# Designing a minibinder against a Steroidobacter lipoprotein

The target is the ABC-type transport auxiliary lipoprotein component domain-containing protein from Steroidobacter denitrificans.

Target sequence: MPDAGEALSRAGRSAASGSWLRIGRRKPLAWLMIPAMLLSACSGSLLESDLPVNTIYVLAPAAPDPALRDESLSGAAGIDLSIARPHLAPGLDTDRIGVLTGRRLDYYRAVRWGAPAAEVLQSLLIDSLRDQQLFNSVSSERARIGGAYLLDIDVRDFQAEYTGETAAPTAQIYFTARLIRVADRKLVRTFSIHARRQAARNRMGAVVGAFESAGQQAALSLARQVSASIASDLQRSGGEPDF

Starting binder: MRVVAITELNGRTEREEFDVASDDELDAAILEAIEDDPDNLSIPPGIIARYESEDGELVITWRRA

Computed backbone of the complex, before any changes:
């Protein structure tokens, strides 16, 4: 067995035998004296398997925006806000990363979100709005601290979009948010939030970066509109929520 | 499902066909081929997946047969 052929076959043939890659690592430089008794290398994870797990991508929340905080002085600072689990369009509420080409929805292979997309978006929005420090608290609807206001969100778009034969897709995020005053269940306002970012190139790292940037932009836009609407609603009621 | 993988490495082209019984098997085959470099994976329209290493020396395209 020539060493050059072995190196080339690894580079060119690794597609066919992922298990040999791991076993090859557990038997690296095995002098072909197969240390068959090196099963100890697998001892801790033999049944949990070395089966490749899809790469999991996460989306960072929006950083604090000082301009946004300055714009919303005294607005909603005393208010507890709840964000319900978003309702996603059919086919989007999965841990797979959606890809739209014309009218066909597909998913990227071998990669995933860390949770269903609804939960990914919910967490991004909660963390982003919390980090802006415009409210007393921001939490899911399941938190023990009930919000005075609730966001109910319907998501139309949360996918990468290819338009023809361009090399790089656009991350498209579109949702409507309904701001509900909890005490009397009144609809205060509805917002449409659009964000899109073209990926720097047609590569998953750049595509996820585009989702992250679009998500952060959407979160900041939502934070601005929600804080302004709560502030306006409080002024109309003399600054005290109705019970 | 019958899958065709076309591998280009340093100007050499190789074609492989294989069957997968599930999406998990297909994903595992892709992950093995790209040696834990998923950031360079993508889906151009009309194919299952494409990988291109950062230096461009390795290109793999997966299609349905």
């Amino acid at each position: 067995m020539p060493d050059a052929g072995e190196a080339l076959s690894r580079a060119g043939r690794s597609a066919a035998s992922g298990s040999w890659l791991r076993i090859g690592r557990r038997k690296p430089l095995a002098w072909l004296m197969i240390p068959a008794m090196l099963l100890s290398a697998c001892s801790g994870s033999l049944l949990e398997s070395d089966l490749p797990v899809n790469t999991i991508y996460v989306l960072a929340p929006a950083a604090p925006d000082p301009a946004l905080r300055d714009e919303s002085l005294s607005g909603a600072a005393g208010i507890d806000l709840s964000i319900a689990r978003p309702h996603l369009a059919p086919g989007l509420d999965t841990d797979r990363i959606g890809v739209l080409t014309g009218r066909r929805l597909d998913y990227y292979r071998a990669v995933r979100w860390g949770a269903p997309a609804a939960e990914v978006l919910q967490s991004l929005l909660i963390d982003s709005l919390r980090d802006q420090q415009l409210f007393n608290s921001v939490s899911s609807e399941r938190a023990r601290i009930g919000g005075a206001y609730l966001l109910d969100i319907d998501v139309r778009d949360f996918q990468a979009e290819y338009t023809g034969e361009t090399a790089a897709p656009t991350a498209q995020i579109y949702f409507t948010a309904r701001l509900i005053r909890v005490a009397d269940r009144k609809l205060v306002r509805t917002f449409s939030i659009h964000a899109r970012r073209q990926a720097a190139r047609n590569r998953m790292g750049a595509v996820v970066g585009a989702f992250e940037s679009a998500g952060q932009q959407a979160a900041l836009s939502l934070a601005r509109q929600v804080s302004a609407s709560i502030a306006s609603d409080l002024q109309r009621s003399g600054g005290e929520p109705d019970f | 499902m019958r899958v065709v993988a076309i591998t280009e490495l340093n100007g050499r082209t190789e074609r492989e066909e294989f069957d997968v019984a599930s999406d998990d098997e297909l994903d595992a085959a892709i992950l093995e081929a790209i040696e834990d470099d998923p950031d360079n994976l993508s889906i151009p329209p009309g194919i299952i997946a494409r990988y291109e290493s950062e230096d461009g020396e390795l290109v793999i395209t997966w299609r349905r047969a």

Every structure and every change in binding described here is a computed prediction, not a measurement.

## The binder's central loop and its surroundings

Problem 1. The starting binder is the reference, the design each step is compared with. Its loop residue L41 hydrogen-bonds, backbone to backbone, with the target's M204. What does L41P do?

Solution. The edit is predicted to be very harmful, and no reliable binding arrangement emerges. Proline lacks an amide hydrogen and restricts the backbone, so it probably disrupts this pairing.

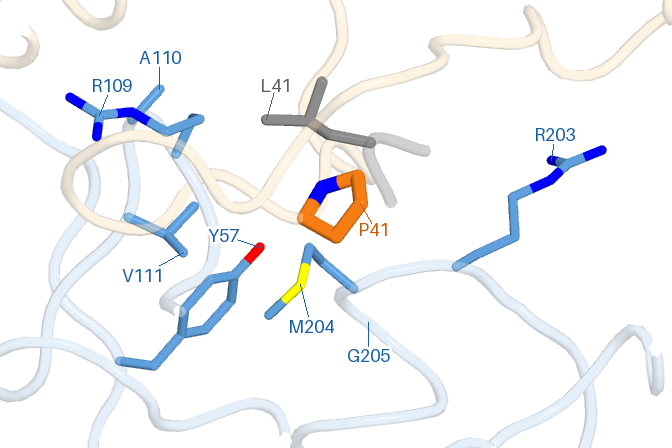
L41P near the target's R203, M204 and G205, with the old side chain gray, the new one orange and target residues blue. Throughout, dashed lines are the polar contacts of just the one model drawn; the discussion ignores those that don't recur across predictions.

Problem 2. The binder's L26, in helix 1, grazes the target's R109. Its loop residue D39 hydrogen-bonds to the target's Y57 and pairs with the backbone of M204 and G205. How does L26K/D39E fare?

Solution. The pair is computed to be strongly unfavorable, leaving the binder's placement uncertain. Glutamate may be too long for aspartate's bonding geometry, or lysine may be repelled by the arginine; this step cannot separate them.

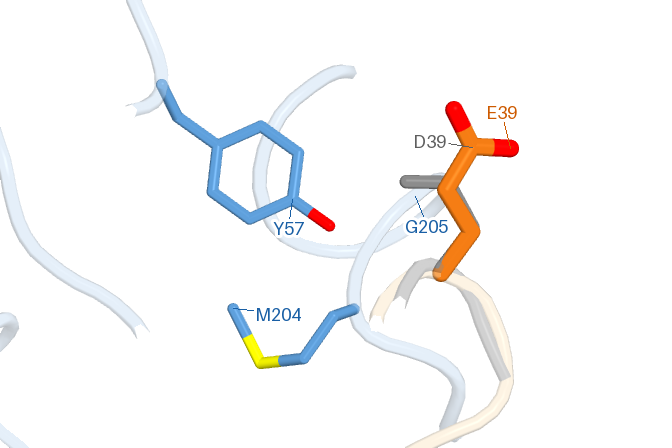
D39E with the target's Y57, M204 and G205.

Problem 3. The binder's R12, in strand 2, brushes the target's L8, and its loop residue P38 rests on the target's T55. What follows from R12E/P38D?

Solution. This step is predicted to be harmful. E12 makes no lasting contact, while D38 hydrogen-bonds to the target's T55 and Y57. However, the binder moves, losing backbone hydrogen bonds from D39 to the target's Y57 and from E52 to the target's R203. The new bonds may come at the expense of better ones.

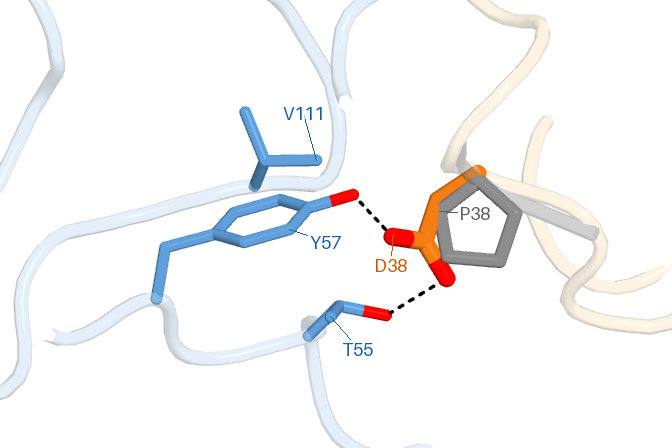
P38D with the target's T55, Y57 and V111.

Problem 4. In helix 1, the binder's L31 lies against the target's A110. In the loop, its P45 sits on the target's T101 and Y162. What is the effect of L31I/P45A?

Solution. The result is computed to be unfavorable. I31 additionally reaches the target's P52, but A45 loses touch with the target. The binder repositions, and its S42 and E52 give up hydrogen bonds to the target's N202 and R203. Losing proline's ring and rigidity is a plausible cause, though neither edit is tested alone.

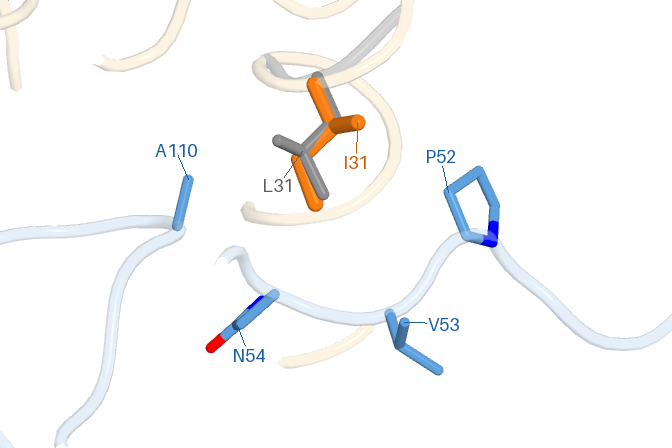
L31I with the target's P52, N54 and A110.

Problem 5. The binder's loop residue G46 makes only glancing contact with the target's R104. What happens with G46E?

Solution. This single edit is predicted to be very harmful. E46 finds no stable partner, and as the binder moves, its D39 leans on the target's Y57 while its I30 leaves the target's A110. These contacts hardly explain the loss. Perhaps the loop needs a backbone shape that glycine adopts most easily.

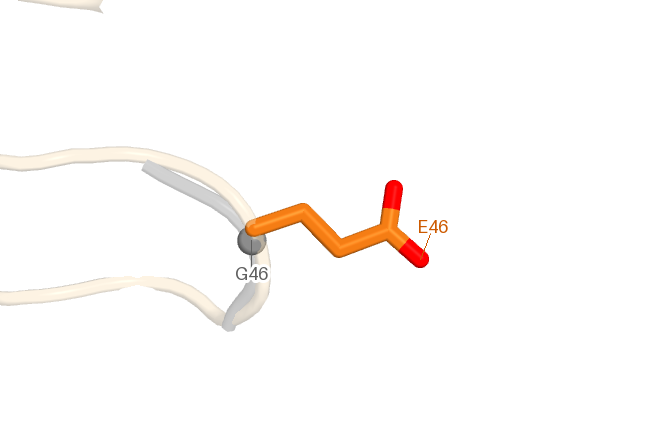
G46E, with no target residue close enough to be drawn.

Problem 6. The binder's P38 still rests on the target's T55. How does P38L compare with the reference?

Solution. Leucine is computed to be strongly unfavorable, and the complex can no longer be modelled with confidence. Its longer side chain may not fit beside the target's T55 and Y57, where it could displace the binder's D39.

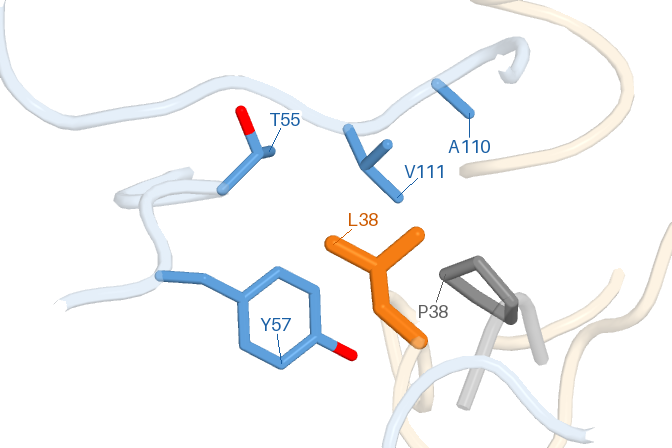
P38L with the target's T55, Y57, A110 and V111.

## Helix 1, strand 3 and the loop between them

Problem 7. The binder's E32 and A33, both in helix 1, have no consistent target partners. What does E32Y/A33V do?

Solution. Together they are predicted to be harmful. The binder resettles with Y32 only skimming the target's D50 and P52, and V33 still unengaged. Valine suits helices less well than alanine, which may cost more than the tyrosine offers.

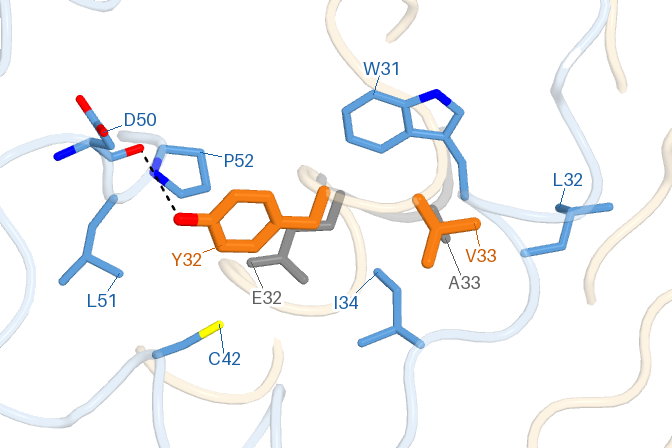
E32Y/A33V with target residues including D50, L51 and P52.

Problem 8. The binder's loop residue E35 grazes the target's R10 and L21. Its E52, in strand 3, forms a salt bridge and a backbone hydrogen bond with the target's R203. How does E35F/E52K fare?

Solution. The combination is computed to be unfavorable. F35 has no regular partner, and K52 puts a positive charge beside the target's R203, a likely source of repulsion. Elsewhere, the binder's L26 meets the target's R109, but its D23 loses a backbone bond to that arginine and its P45 leaves the target's Y162.

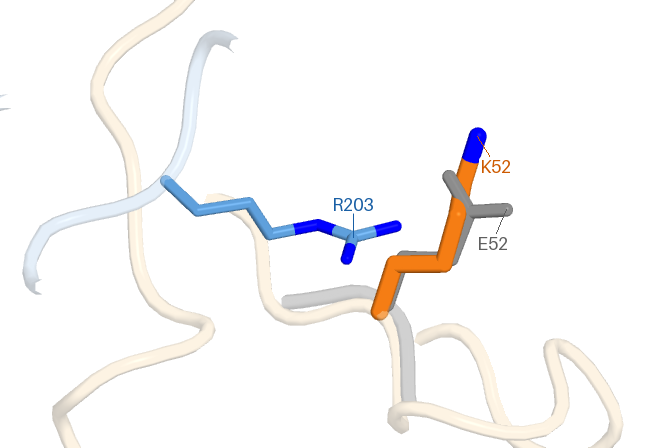
E52K with the target's R203.

Problem 9. The binder's E32 is unengaged, and its P38 contacts the target's T55. What comes of E32I/P38A?

Solution. This pair is predicted to be helpful and becomes the reference. I32 settles against the target's P52 and A38 keeps the T55 contact, although the binder's I30 slips off the target's A110. Isoleucine offers a nonpolar surface to the proline ring, and alanine fits a seemingly tight space. Either could account for the gain.

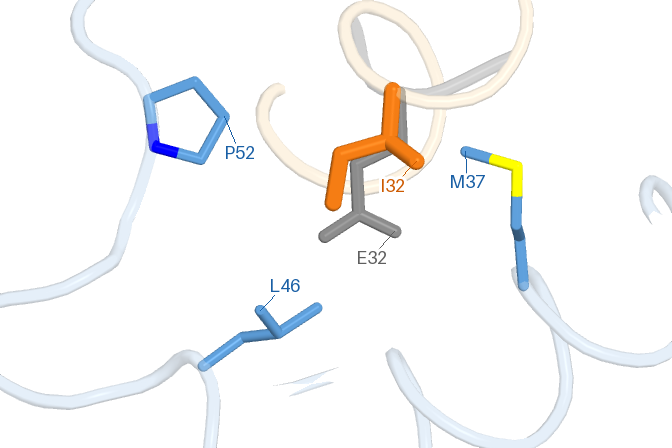
E32I with the target's M37, L46 and P52.

Problem 10. The binder's G46 lightly touches the target's R104, and its E52 retains the salt bridge to the target's R203. What is the effect of G46Y/E52R?

Solution. The outcome is computed to be strongly unfavorable, with no trustworthy model of the complex. Both edits echo earlier losses: one removes the loop's glycine, and the other sets like charges together. Their shares of the damage are unknown.

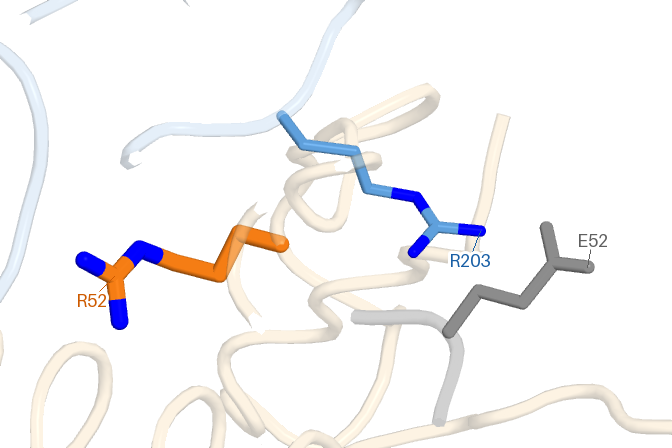
E52R with the target's R203.

Problem 11. The binder's L31 now contacts the target's P52 and A110, while its loop residue P44 brushes the target's N202. What does L31I/P44R do?

Solution. The step is computed to be favorable, and both edits enter the reference. I31 keeps the same partners, and R44 only skims the target's E165 and N202. With the binder reseated, its I30 regains the target's A110 and its I43 meets the target's V99 and Y162. Better nonpolar packing may explain the gain, though neither edit can claim it alone. This also makes P45A the likelier culprit in step 4.

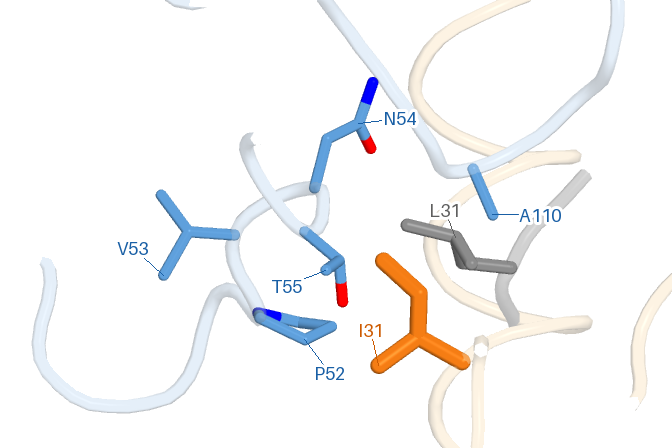
L31I with the target's P52, N54, T55 and A110.

## Around the rim of the interface

Problem 12. The binder's F18, in strand 2, has no regular target contact, and its loop residue S42 lies against the target's N202. How does F18Y/S42E fare?

Solution. These edits are predicted to be very harmful. Yet Y18 reaches the target's L39, and E42 gains a hydrogen bond to the target's N202 and a salt bridge to R203. The new contacts do not explain the result. The binder does move, so the longer glutamate may disturb the loop's fit.

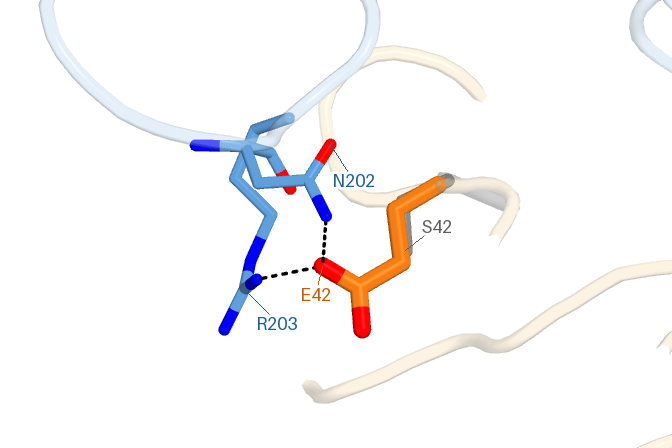
S42E with the target's N202 and R203.

Problem 13. The binder's E25, in helix 1, makes no lasting contact with the target. What happens with E25W?

Solution. The edit is predicted to be harmless but brings no gain, so the reference stands. W25 lies on the target's L51, while the binder's D27 loses a hydrogen bond to the target's N54. The two effects may cancel.

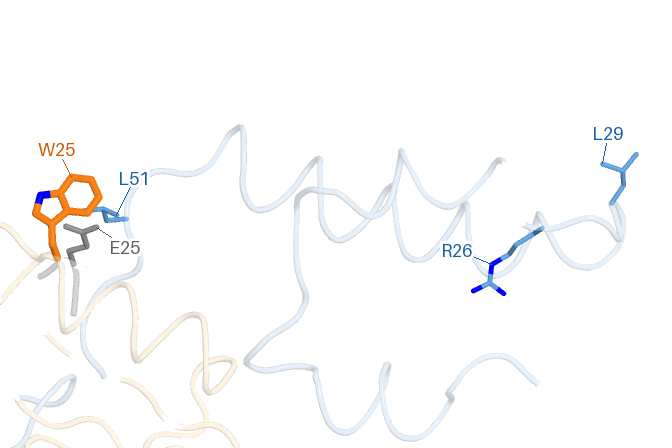
E25W with the target's R26, L29 and L51.

Problem 14. The binder's D19, in strand 2, is unengaged, and its A28, in helix 1, nestles against the target's L51 and P52. What follows from D19L/A28Y?

Solution. The pair is computed to be neutral and is not kept. L19 remains free, Y28 retains only the target's P52, and the binder's E52 lies less closely against the target's R203. Position 28 seems to accept a large ring without profiting from it.

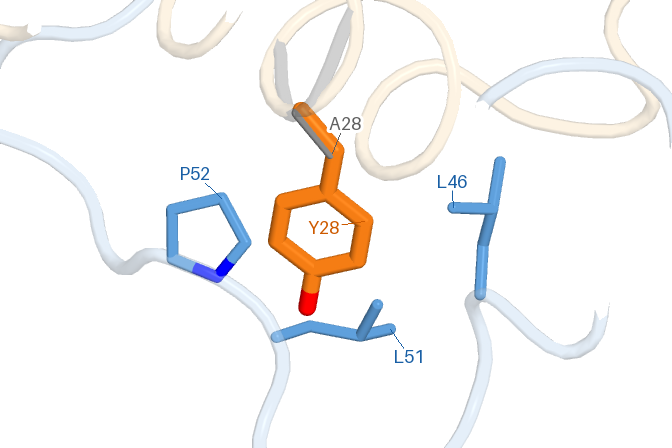
A28Y with the target's L46, L51 and P52.

Problem 15. The binder's loop residue I47 has no consistent partner on the target. What does I47T do?

Solution. Threonine is predicted to be helpful and joins the reference. It makes no lasting target contact either. The binder adjusts so that its E16 meets the target's P35, while its I43 and E52 lose packing against the target's V99 and R203, respectively. The contacts offer no clear explanation; a smaller, more polar residue may help the loop indirectly.

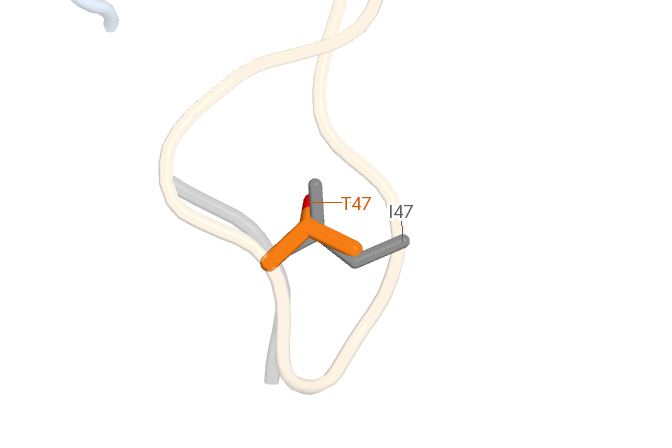
I47T, with no target residue close enough to be drawn.

Problem 16. Neither the binder's E8, in strand 1, nor its I60, in strand 4, regularly touches the target. How does E8K/I60M fare?

Solution. The step is predicted to be harmless, and the reference is unchanged. Both new residues stay unengaged, which probably explains the indifference. The binder's N40 and E52 settle against the target's R203 without evident benefit.

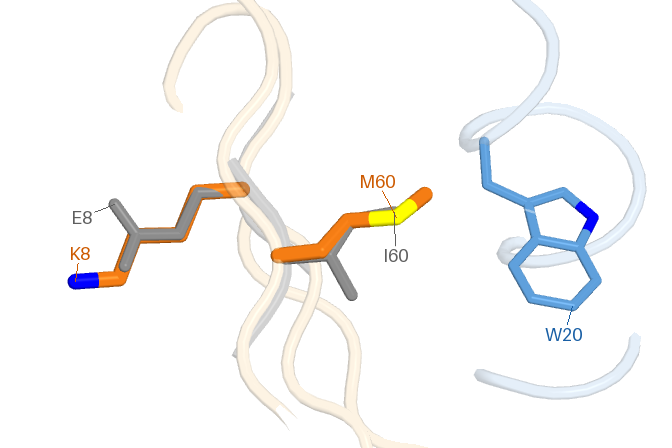
E8K/I60M with the target's W20.

Problem 17. The binder's A38 rests on the target's T55. What is the effect of A38V?

Solution. Valine is computed to be neutral, so alanine stays. V38 touches the target's T55 and Y57, and the binder's N40 and S42 gain contacts with the target's R203 and N202. In exchange, the binder's D39 loses its backbone bond to the target's Y57, and its E16 leaves the target's P35. Compact nonpolar side chains appear to fit here, unlike the longer leucine.

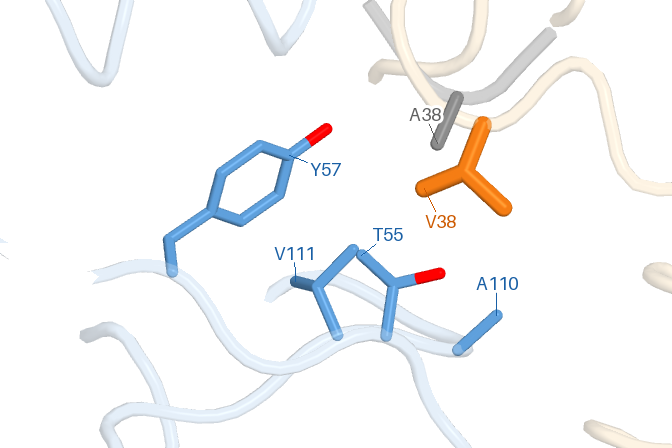
A38V with the target's T55, Y57, A110 and V111.

## The whole interface

The best design comes from step 15 and carries L31I/E32I/P38A/P44R/I47T. It is predicted to bind far better than the starting binder, with a confidently modelled interface.

Final binder: MRVVAITELNGRTEREEFDVASDDELDAAIIIAIEDDADNLSIRPGTIARYESEDGELVITWRRA

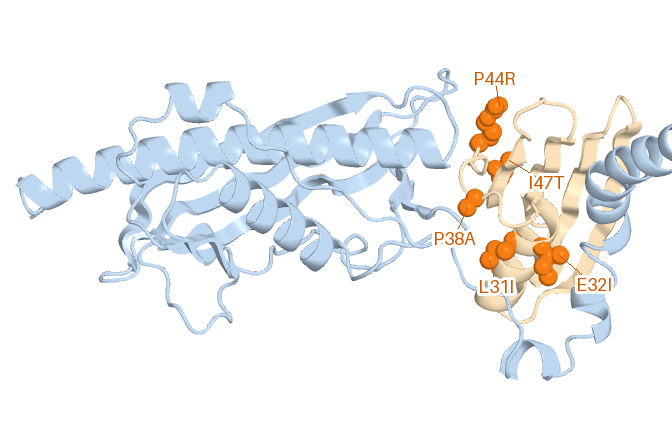
The final complex, with the target pale blue, the binder pale orange and side chains that differ from the start as orange spheres.

The predictions favor acidic binder residues facing the target's arginines: D23 and D27 at R109, E52 at R203, and E54 at R201 and R203. They also favor nonpolar helix residues, with the binder's A28, I30, I31 and I32 covering the target's L51, P52 and A110.

In the binder's loop, the favored pattern is a compact nonpolar residue at 38, aspartate at 39 to bond with the target's Y57, and a backbone at 39 and 41 free to pair with the target's M204 and G205. The binder's I43 and P45 supply nonpolar contact with the target's Y108, Y162 and T101, while glycine at 46 and threonine at 47 probably help indirectly.

On the binder, the predictions argue against proline at 41, leucine at 38 and glutamate at 46. Less certainly, because the edits came in pairs, they discourage a positive charge at 52, aspartate at 38, glutamate at 39 or 42, and alanine at 45. Added contacts alone are a poor guide: the favored designs keep the loop's backbone pairing and the salt bridges intact.